A loop methionine sat beside a strand of three consecutive leucines on the target, a YhcH/YjgK/YiaL family protein from Vibrio. Together they formed a hydrophobic patch, bordered by acidic residues, against which a 93-residue minibinder was modelled. All structures and binding changes described here were computational predictions, not experimental observations.

Target sequence: MLFGNVEQLDLIPYASNKLHSIIAEAIALVNENADGKYPLSDDETFVILVSAQTEPREQRMAEIHKKYVDVQIVLQGEECFGYSNRLAAEPSALVELENDLLLIDEVEQENFVDLHANDFVVFFPNQIHRPLCAVNQPQAVRKAIIKIPHHLLTAH

Starting binder: GERRERDALIRAAYREAAEAAEELAGDEEGEEEDFLILVTYRRKGSDRQRRFGFRDPFPSEELAEAVAERLEERLSALGFYDIKVDIIKDFIV

A model of the two together, with the target as the first chain:
């Protein structure tokens, strides 16, 4: 898991140049486009621009993705994310899943981070996370969700 | 542990239900849409109500409903109870 701000990428210099360029490309789309799904320049990479409502964390399910690195950027409002550095399942047990998404309630050793405008998190494949939690009270949020095939970031 | 084994049973039941429903549907045509198939359940040995969900594309809501019905049957046979399977079109991941 990485936690940063799109205006302060120099604080995470060990993140790949590919990740930085993908974030910059996605941000360039934000101001010119309505909510929706948009392809990015790299093969199979795309961004989802979405408006949603945060909820009490007790009402949110946690998620696991296997195919994509998940970059979530708060554009307007605020969002709390649950996450864990513990595996919910062995990666080999997930390789046979036909879908990219698994939803579960329970998270071992869960931690929470609060995101404000221009903050982002990166969740890697197999890392459990709980999106759309309220920081304080349920509120509207607009965010960008970038889906990056994991092989684009593990090369070199 | 017991959580990982329970979750593995649910994943296997879903895969089998999806395969069975798709085989019966044959060459169903249509633009695929993403569905969330959300299972609420209990299991013997725990009073806790729990949830498990799958995101999958289907060419129709009818196929997603067939998967949900088969999933419920398989989970019931595996000792799960108080099973409810919901199908949701609009979701954020």
């Amino acid at each position: 898991m990485l936690f940063g701000n799109v205006e302060q990428l120099d604080l995470i210099p060990y993140a790949s140049n590919k990740l930085h360029s993908i974030i910059a490309e996605a941000i360039a789309l934000v101001n010119e486009n309505a909510d929706g799904k948009y392809p990015l320049s790299d093969d199979e990479t795309f961004v989802i621009l979405v408006s949603a409502q945060t909820e009490p964390r007790e009402q949110r399910m946690a998620e696991i993705h296997k195919k994509y690195v998940d970059v979530q950027i708060v554009l307007q409002g605020e969002e709390c994310f649950g996450y864990s550095n513990r595996l919910a399942a062995e990666p080999s047990a997930l390789v046979e899943l036909e879908n990219d998404l698994l939803l579960i309630d329970e998270v071992e050793q869960e931690n929470f981070v609060d995101l404000h405008a221009n903050d982002f998190v990166v969740f890697f494949p197999n890392q459990i996370h709980r999106p759309l939690c309220a920081v304080n009270q349920p509120q509207a949020v607009r965010k960008a969700i970038i889906k990056i095939p994991h092989h684009l970031l593990t090369a070199h | 542990g017991e959580r990982r084994e329970r979750d593995a049973l649910i994943r296997a039941a879903y895969r089998e239900a999806a395969e069975a429903a798709e085989e019966l549907a044959g060459d169903e045509e249509g633009e695929e849409e993403d569905f969330l198939i959300l299972v609420t359940y209990r299991r013997k040995g725990s009073d806790r109500q729990r949830r498990f969900g799958f995101r999958d594309p289907f060419p129709s809501e009818e196929l997603a409903e067939a998967v949900a019905e088969r999933l419920e049957e398989r989970l019931s046979a595996l000792g799960f109870y108080d099973i409810k399977v919901d199908i949701i079109k609009d979701f954020i991941v």

The binder's second strand ran along the target's leucine strand, with backbone hydrogen bonds from binder G53 to target L103 and from binder R51 to target D105. Its first helix, first strand and C-terminal tail made further contacts. All mutations below were in the binder.

## Candidate 1

R3L in the first helix and I92T in the tail gave a poorer predicted binder than the start. Binder R3 had only grazed target E106, V107 and E108, while I92 had rested against target V50. The mutant could not be placed reliably, so contacts could not explain the decline, and the starting design was retained.

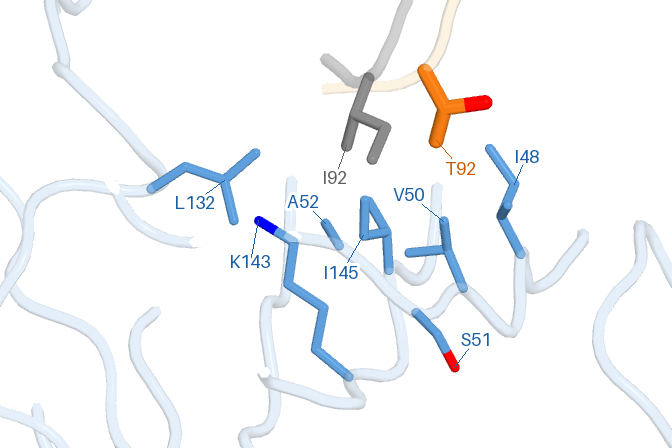
Binder I92T, with the old side chain gray, the new one orange and target residues including I48, V50 and I145 blue. Each close-up shows one of several predicted models, with close polar atoms joined by dashes; the text follows the consensus of the predictions, so the two can differ.

## Candidate 2

F54W, in the second strand, was predicted to be highly advantageous and became the best design so far. The phenylalanine had packed against target L102, whereas the tryptophan only brushed L101. Next door, binder R55 gained hydrogen bonds to the backbone of target N99 and D100, while binder R4 lost one to target L87. The larger ring may have helped indirectly, by adjusting how the strand met the target loop.

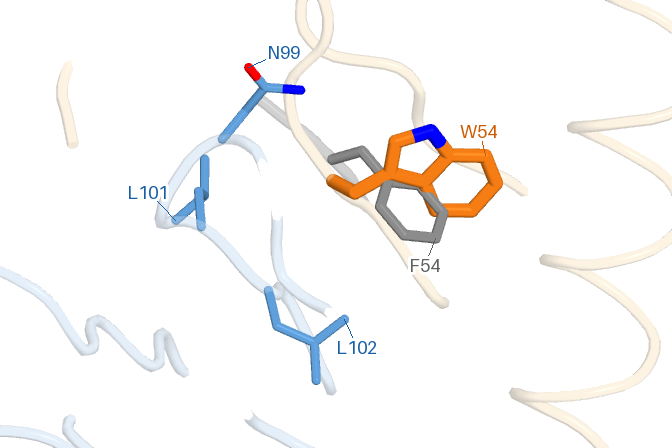
Binder F54W beside target N99, L101 and L102.

## Candidate 3

Combining D56R in the second strand with V93F at the C-terminus was predicted to be severely damaging. Binder residue 56 lost its hydrogen bond to target N99, and R55 lost its bond to target D100. Where V93 had packed against target L101, phenylalanine merely skimmed I48 and I145. Either larger side chain could have been a poor fit.

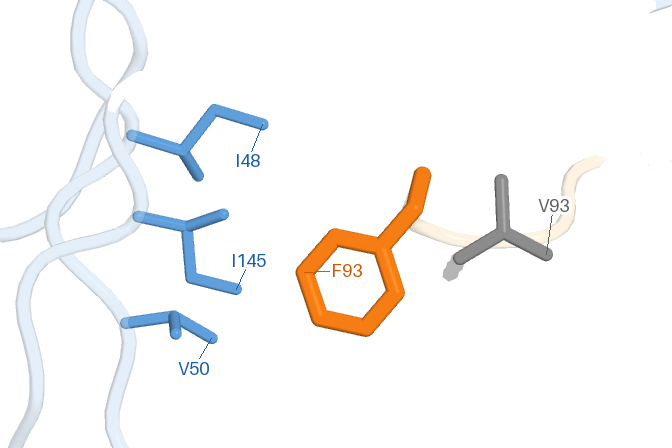
V93F near target I48, V50 and I145, with the old binder laid onto the new pose.

## Candidate 4

R55K with V93A was predicted to be tolerated, leaving the best design so far unchanged. Lysine preserved the contacts with target N99 and L101 but lacked the bond to the D100 backbone, consistent with its less extensive hydrogen-bonding group. Alanine still reached target L101, and its backbone bonded to target K147. Small gains and losses may have cancelled.

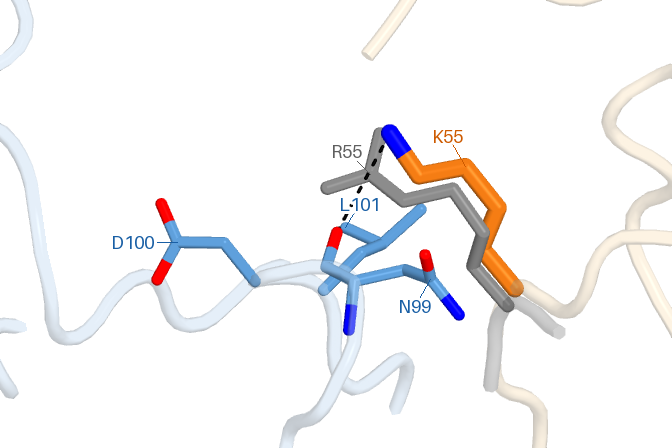
Binder R55K with target N99, D100 and L101.

## Candidate 5

With D56E and P57E at the end of the second strand, the design was neither a better nor a poorer predicted binder. Binder E56 kept the hydrogen bond to target N99, and residue 57 stayed in marginal contact with it. A bond from binder V93 to target K147 appeared as that from R55 to target D100 disappeared. Either carboxylate seemed to serve at position 56, and neither mutation was kept.

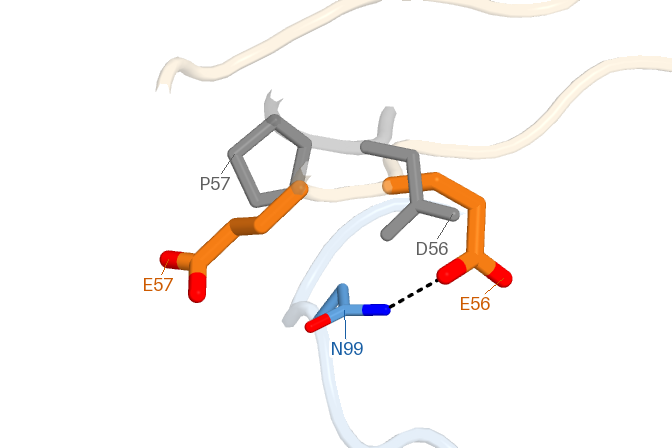
Binder D56E and P57E next to target N99.

## Candidate 6

R4A in the first helix and R43P in a loop produced a better predicted binder, and both were carried forward. Arginine at position 4 had hardly touched target A89 and E90, whereas the compact alanine settled against E90. Position 43 made no lasting target contact in either form. Some contacts were lost, including the salt bridge from binder R6 to target E106. Closer helix packing or a stiffer loop might have outweighed these losses, but the mutations were not tested separately.

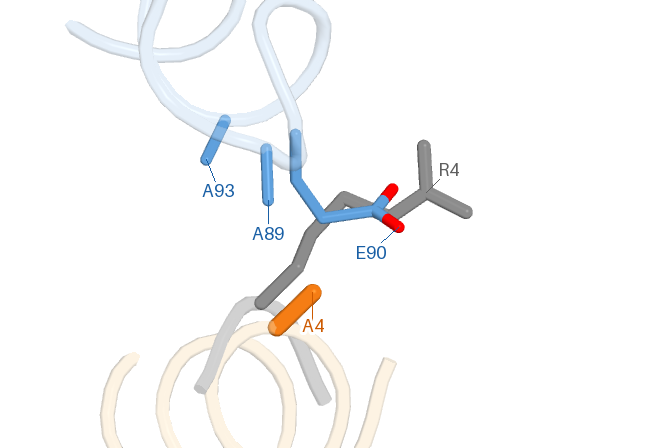
Binder R4A facing target A89, E90 and A93.

## Candidate 7

The loop mutation R48K was predicted to be neutral and was not adopted. Arginine had formed a salt bridge with target E106, while lysine found no stable partner. That bridge apparently contributed little, as is common for ion pairs on flexible loops.

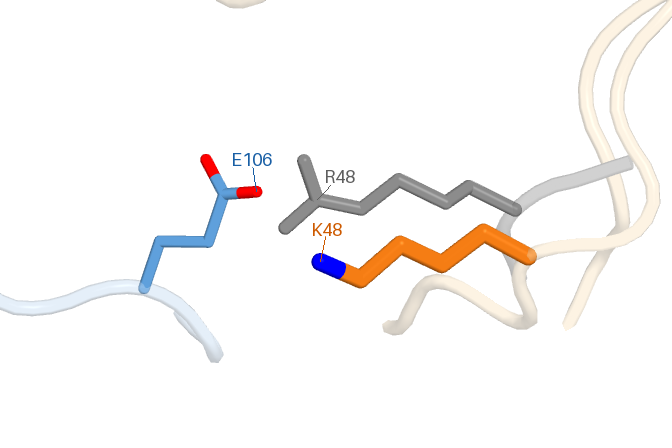
Binder R48K and target E106.

## Candidate 8

F52I, in the second strand, was predicted to be tolerated, though it did not displace the best design so far. Phenylalanine had covered target L102 and I104, and isoleucine retained only L102. A branched hydrocarbon seemed an adequate substitute for the ring on this nonpolar surface.

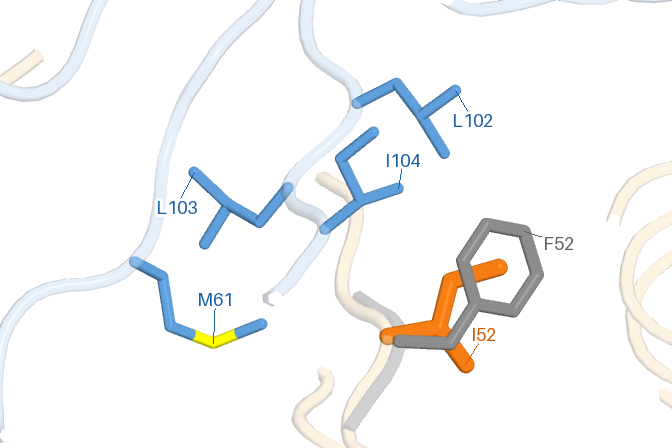
Binder F52I among target M61, L102, L103 and I104.

## Candidate 9

Pairing R15K in the first helix with F52H made a much poorer predicted binder. No dependable bound arrangement emerged. Binder R15 had held no steady target contact, whereas F52 had lain against target L102 and I104. Placing a polar imidazole on that patch was the likelier cause, although this pair did not isolate it.

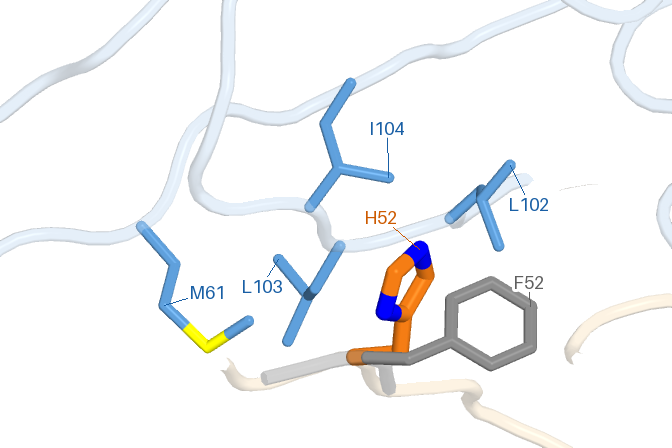
Binder F52H with target M61, L102, L103 and I104.

## Candidate 10

R51N, in the second strand, was predicted to be damaging. Asparagine kept both the packing against target M61 and the backbone hydrogen bond to D105, and even added packing against D105. The contacts alone did not explain the result. Removing a positive charge near target E58 and D105 may have been the cost.

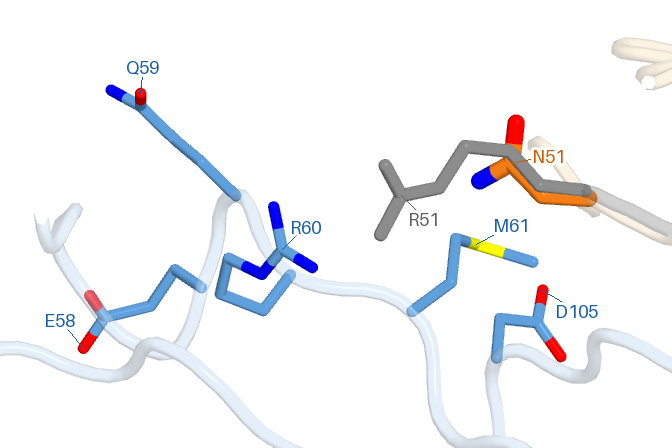
Binder R51N near target E58, M61 and D105.

## Candidate 11

Reversing the charge with R51E gave a poorer predicted binder than the best design so far. The contacts with target M61 and D105 survived, although binder R55 lost its bond to the target D100 backbone. A carboxylate was probably ill suited to this acidic neighbourhood.

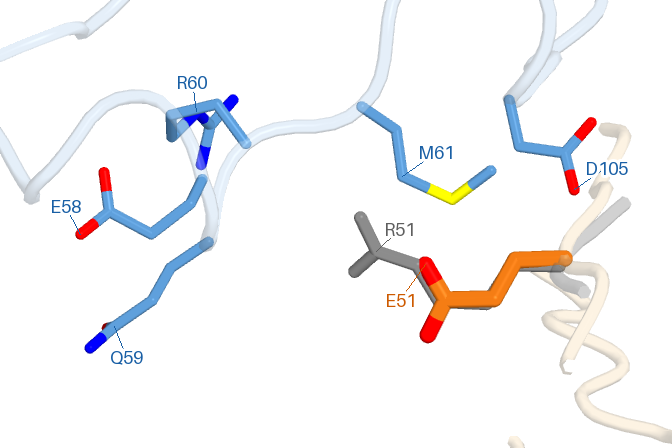
Binder R51E near target E58, M61 and D105.

## Candidate 12

L36I in the first strand and F91L in the tail were predicted to be tolerated together, and were set aside. Binder residue 36 moved its packing from target L103 to L101, while residue 91 gave up a faint contact with L101. Elsewhere, binder A4 gained target P91 and binder R55 lost its bond to D100. Trading one leucine partner for another appeared roughly even.

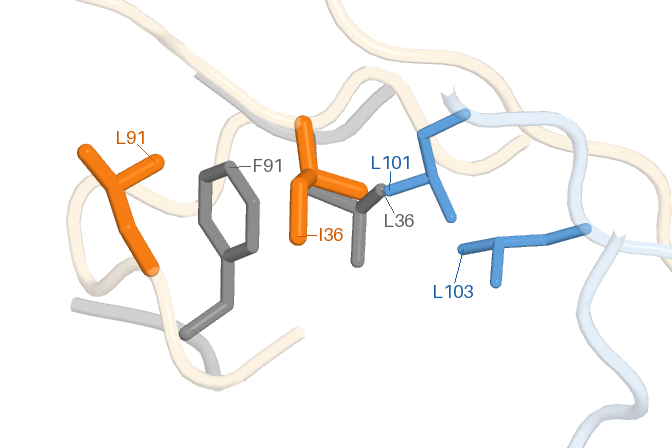
Binder L36I and F91L beside target L101 and L103.

## Candidate 13

R48M with R51W was predicted to be strongly damaging. Methionine lost the salt bridge to target E106, while tryptophan spread beyond target M61 onto L103, I104 and D105, keeping the backbone bond. Broader contact thus did not ensure a better outcome. Since R48K had shed the same bridge harmlessly, the ring's bulk or the removal of two positive charges seemed more plausible explanations.

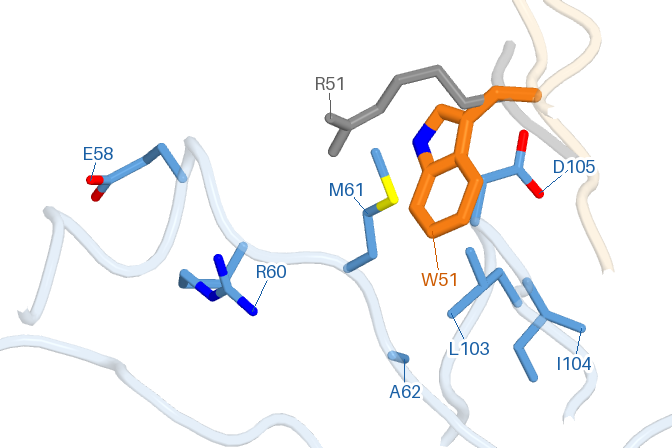
Binder R51W with target residues including M61, L103, I104 and D105.

## Candidate 14

D7N in the first helix, together with R51K, was predicted to be advantageous and became the best design so far. Unlike the aspartate, N7 hydrogen-bonded to target E90. K51 preserved the positive charge and the contacts with target M61 and D105. Along the helix, binder R3 gained a salt bridge to target E90, and A4 and R11 gained packing against target A89 and L94, respectively, though binder R50 and R55 each lost some packing. Removing a negative charge near E90 may have let the helix settle, but the credit belonged to the pair.

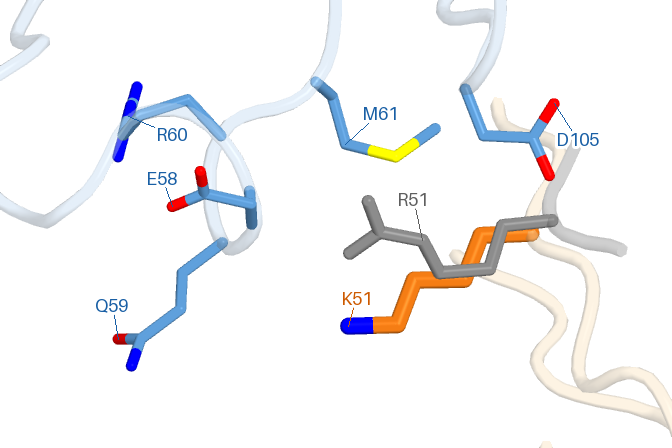
Binder R51K near target E58, M61 and D105.

## Candidate 15

The design carrying R15F and V93H was a poorer predicted binder. Phenylalanine lost the arginine's light contacts with target L94, L97 and E98. Histidine kept the valine's packing against target E63 and L101 and added a hydrogen bond to E63. That gain may have been outweighed elsewhere, as binder R11 lost its salt bridge to target E98 and binder L36 its packing against target L103.

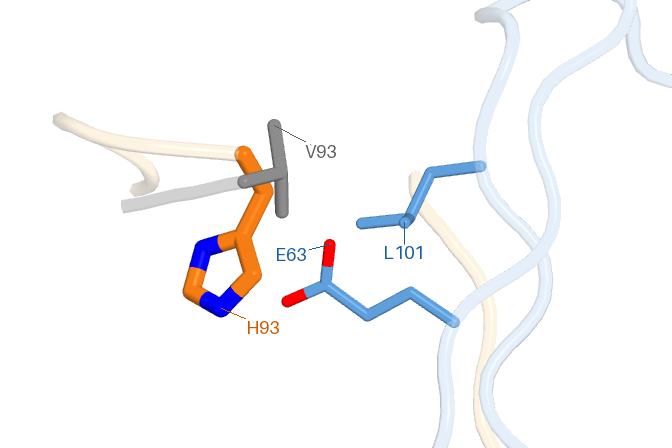
Binder V93H with target E63 and L101.

## Candidate 16

On its own, F52D was predicted to be severely damaging. Aspartate abandoned target L102 and I104 and only grazed M61 and L103. The binder shifted, breaking the contacts of its R3 and A4 with target E90 and bringing its D56 near the like charge of target E98. The cost of burying a carboxylate against hydrocarbon side chains probably drove the rearrangement.

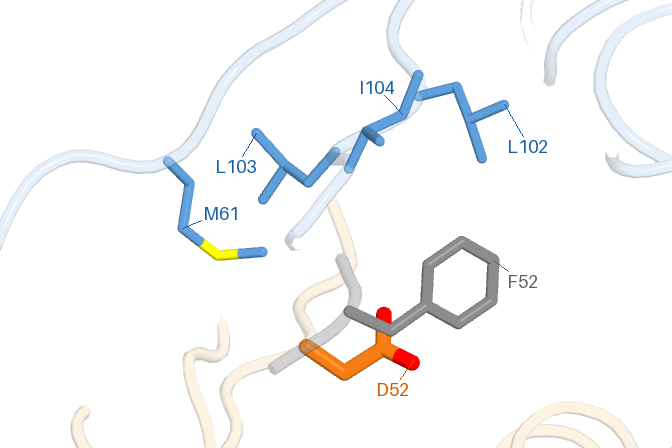
Binder F52D among target M61, L102, L103 and I104.

## Candidate 17

R50Q, in the second strand, yielded a poorer predicted binder. Arginine had formed salt bridges with both target D105 and E106, which the shorter, neutral glutamine scarcely reached. These ion pairs appeared to matter more than the one made by binder R48.

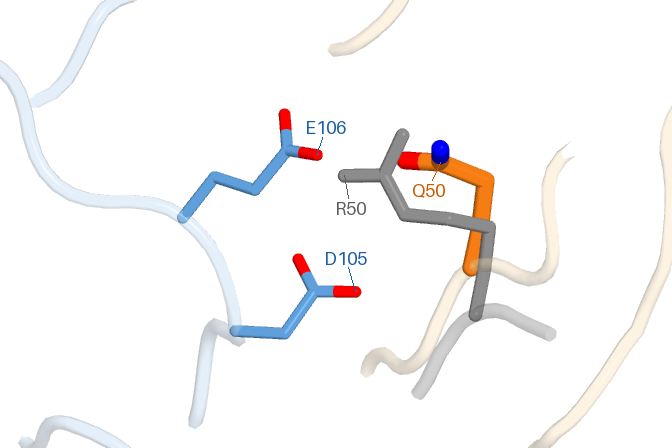
Binder R50Q facing target D105 and E106.

## Candidate 18

N7E and R11L, both in the first helix, were predicted to be damaging in combination. Glutamate exchanged the hydrogen bond to target E90 for packing against P91. Leucine touched target P91, A93, L94 and L97 but could not replace the arginine's salt bridge to E98. Binder R3 also lost its bridge to target E90, although binder R15 gained one to E96. The new contacts apparently did not make up for the disrupted polar network.

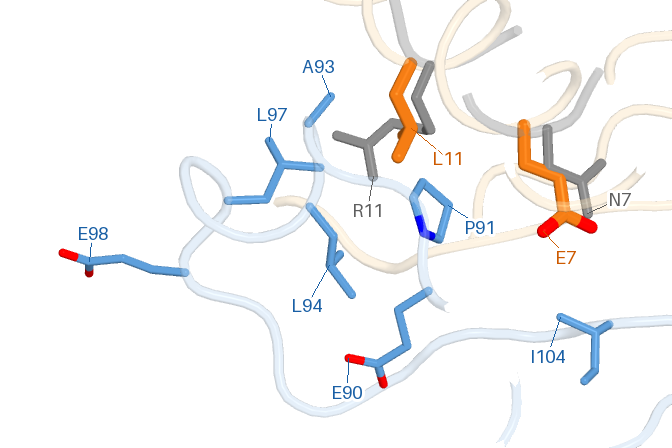
Binder N7E and R11L with target residues including E90, P91, L94, L97 and E98.

## What the predictions favored

The best design overall was candidate 14, a far better predicted binder than the start, with a confidently modelled interface. It carried R4A, D7N, R43P, R51K and F54W.

Final binder: GERAERNALIRAAYREAAEAAEELAGDEEGEEEDFLILVTYRPKGSDRQRKFGWRDPFPSEELAEAVAERLEERLSALGFYDIKVDIIKDFIV

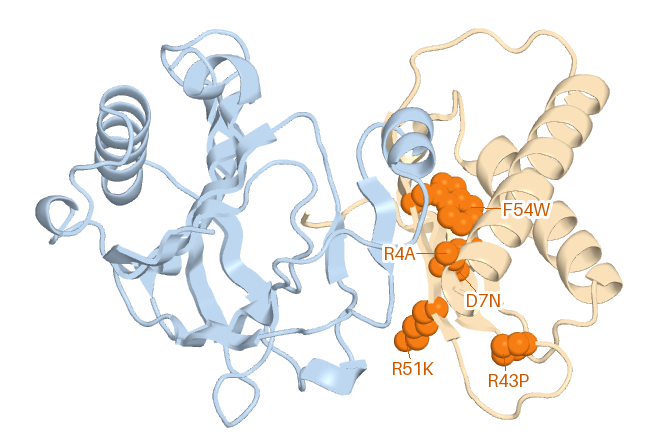
The final complex, with the target pale blue, the binder pale orange and side chains that differ from the start as orange spheres.

The predictions favored an interface built on the binder's second strand, with backbone bonds from positions 51 and 53 to target D105 and L103. Position 52 called for a hydrophobic side chain, phenylalanine or isoleucine, against target L102. Tryptophan at 54, which finally lay against target E98, was the only improvement traced to a single mutation. Beside it, a basic residue at 55 and an acidic one at 56 maintained hydrogen bonds to target N99.

Around this core, the model preferred partners for the target's acidic border: arginine at binder position 50, arginine or lysine at 51, and a helix presenting R3, A4 and N7 to target E90 and R11 to target E98. Aliphatic residues at binder positions 36, 38, 92 and 93 covered target L103, M61, V50 and L101, respectively.

The predictions argued against aspartate at 52 and against removing the positive charge at 50 or 51. With less certainty, because the mutations came in pairs, they also disfavored histidine at 52, aromatic rings at 51 or 93, and trading the helix's polar contacts for hydrophobic ones.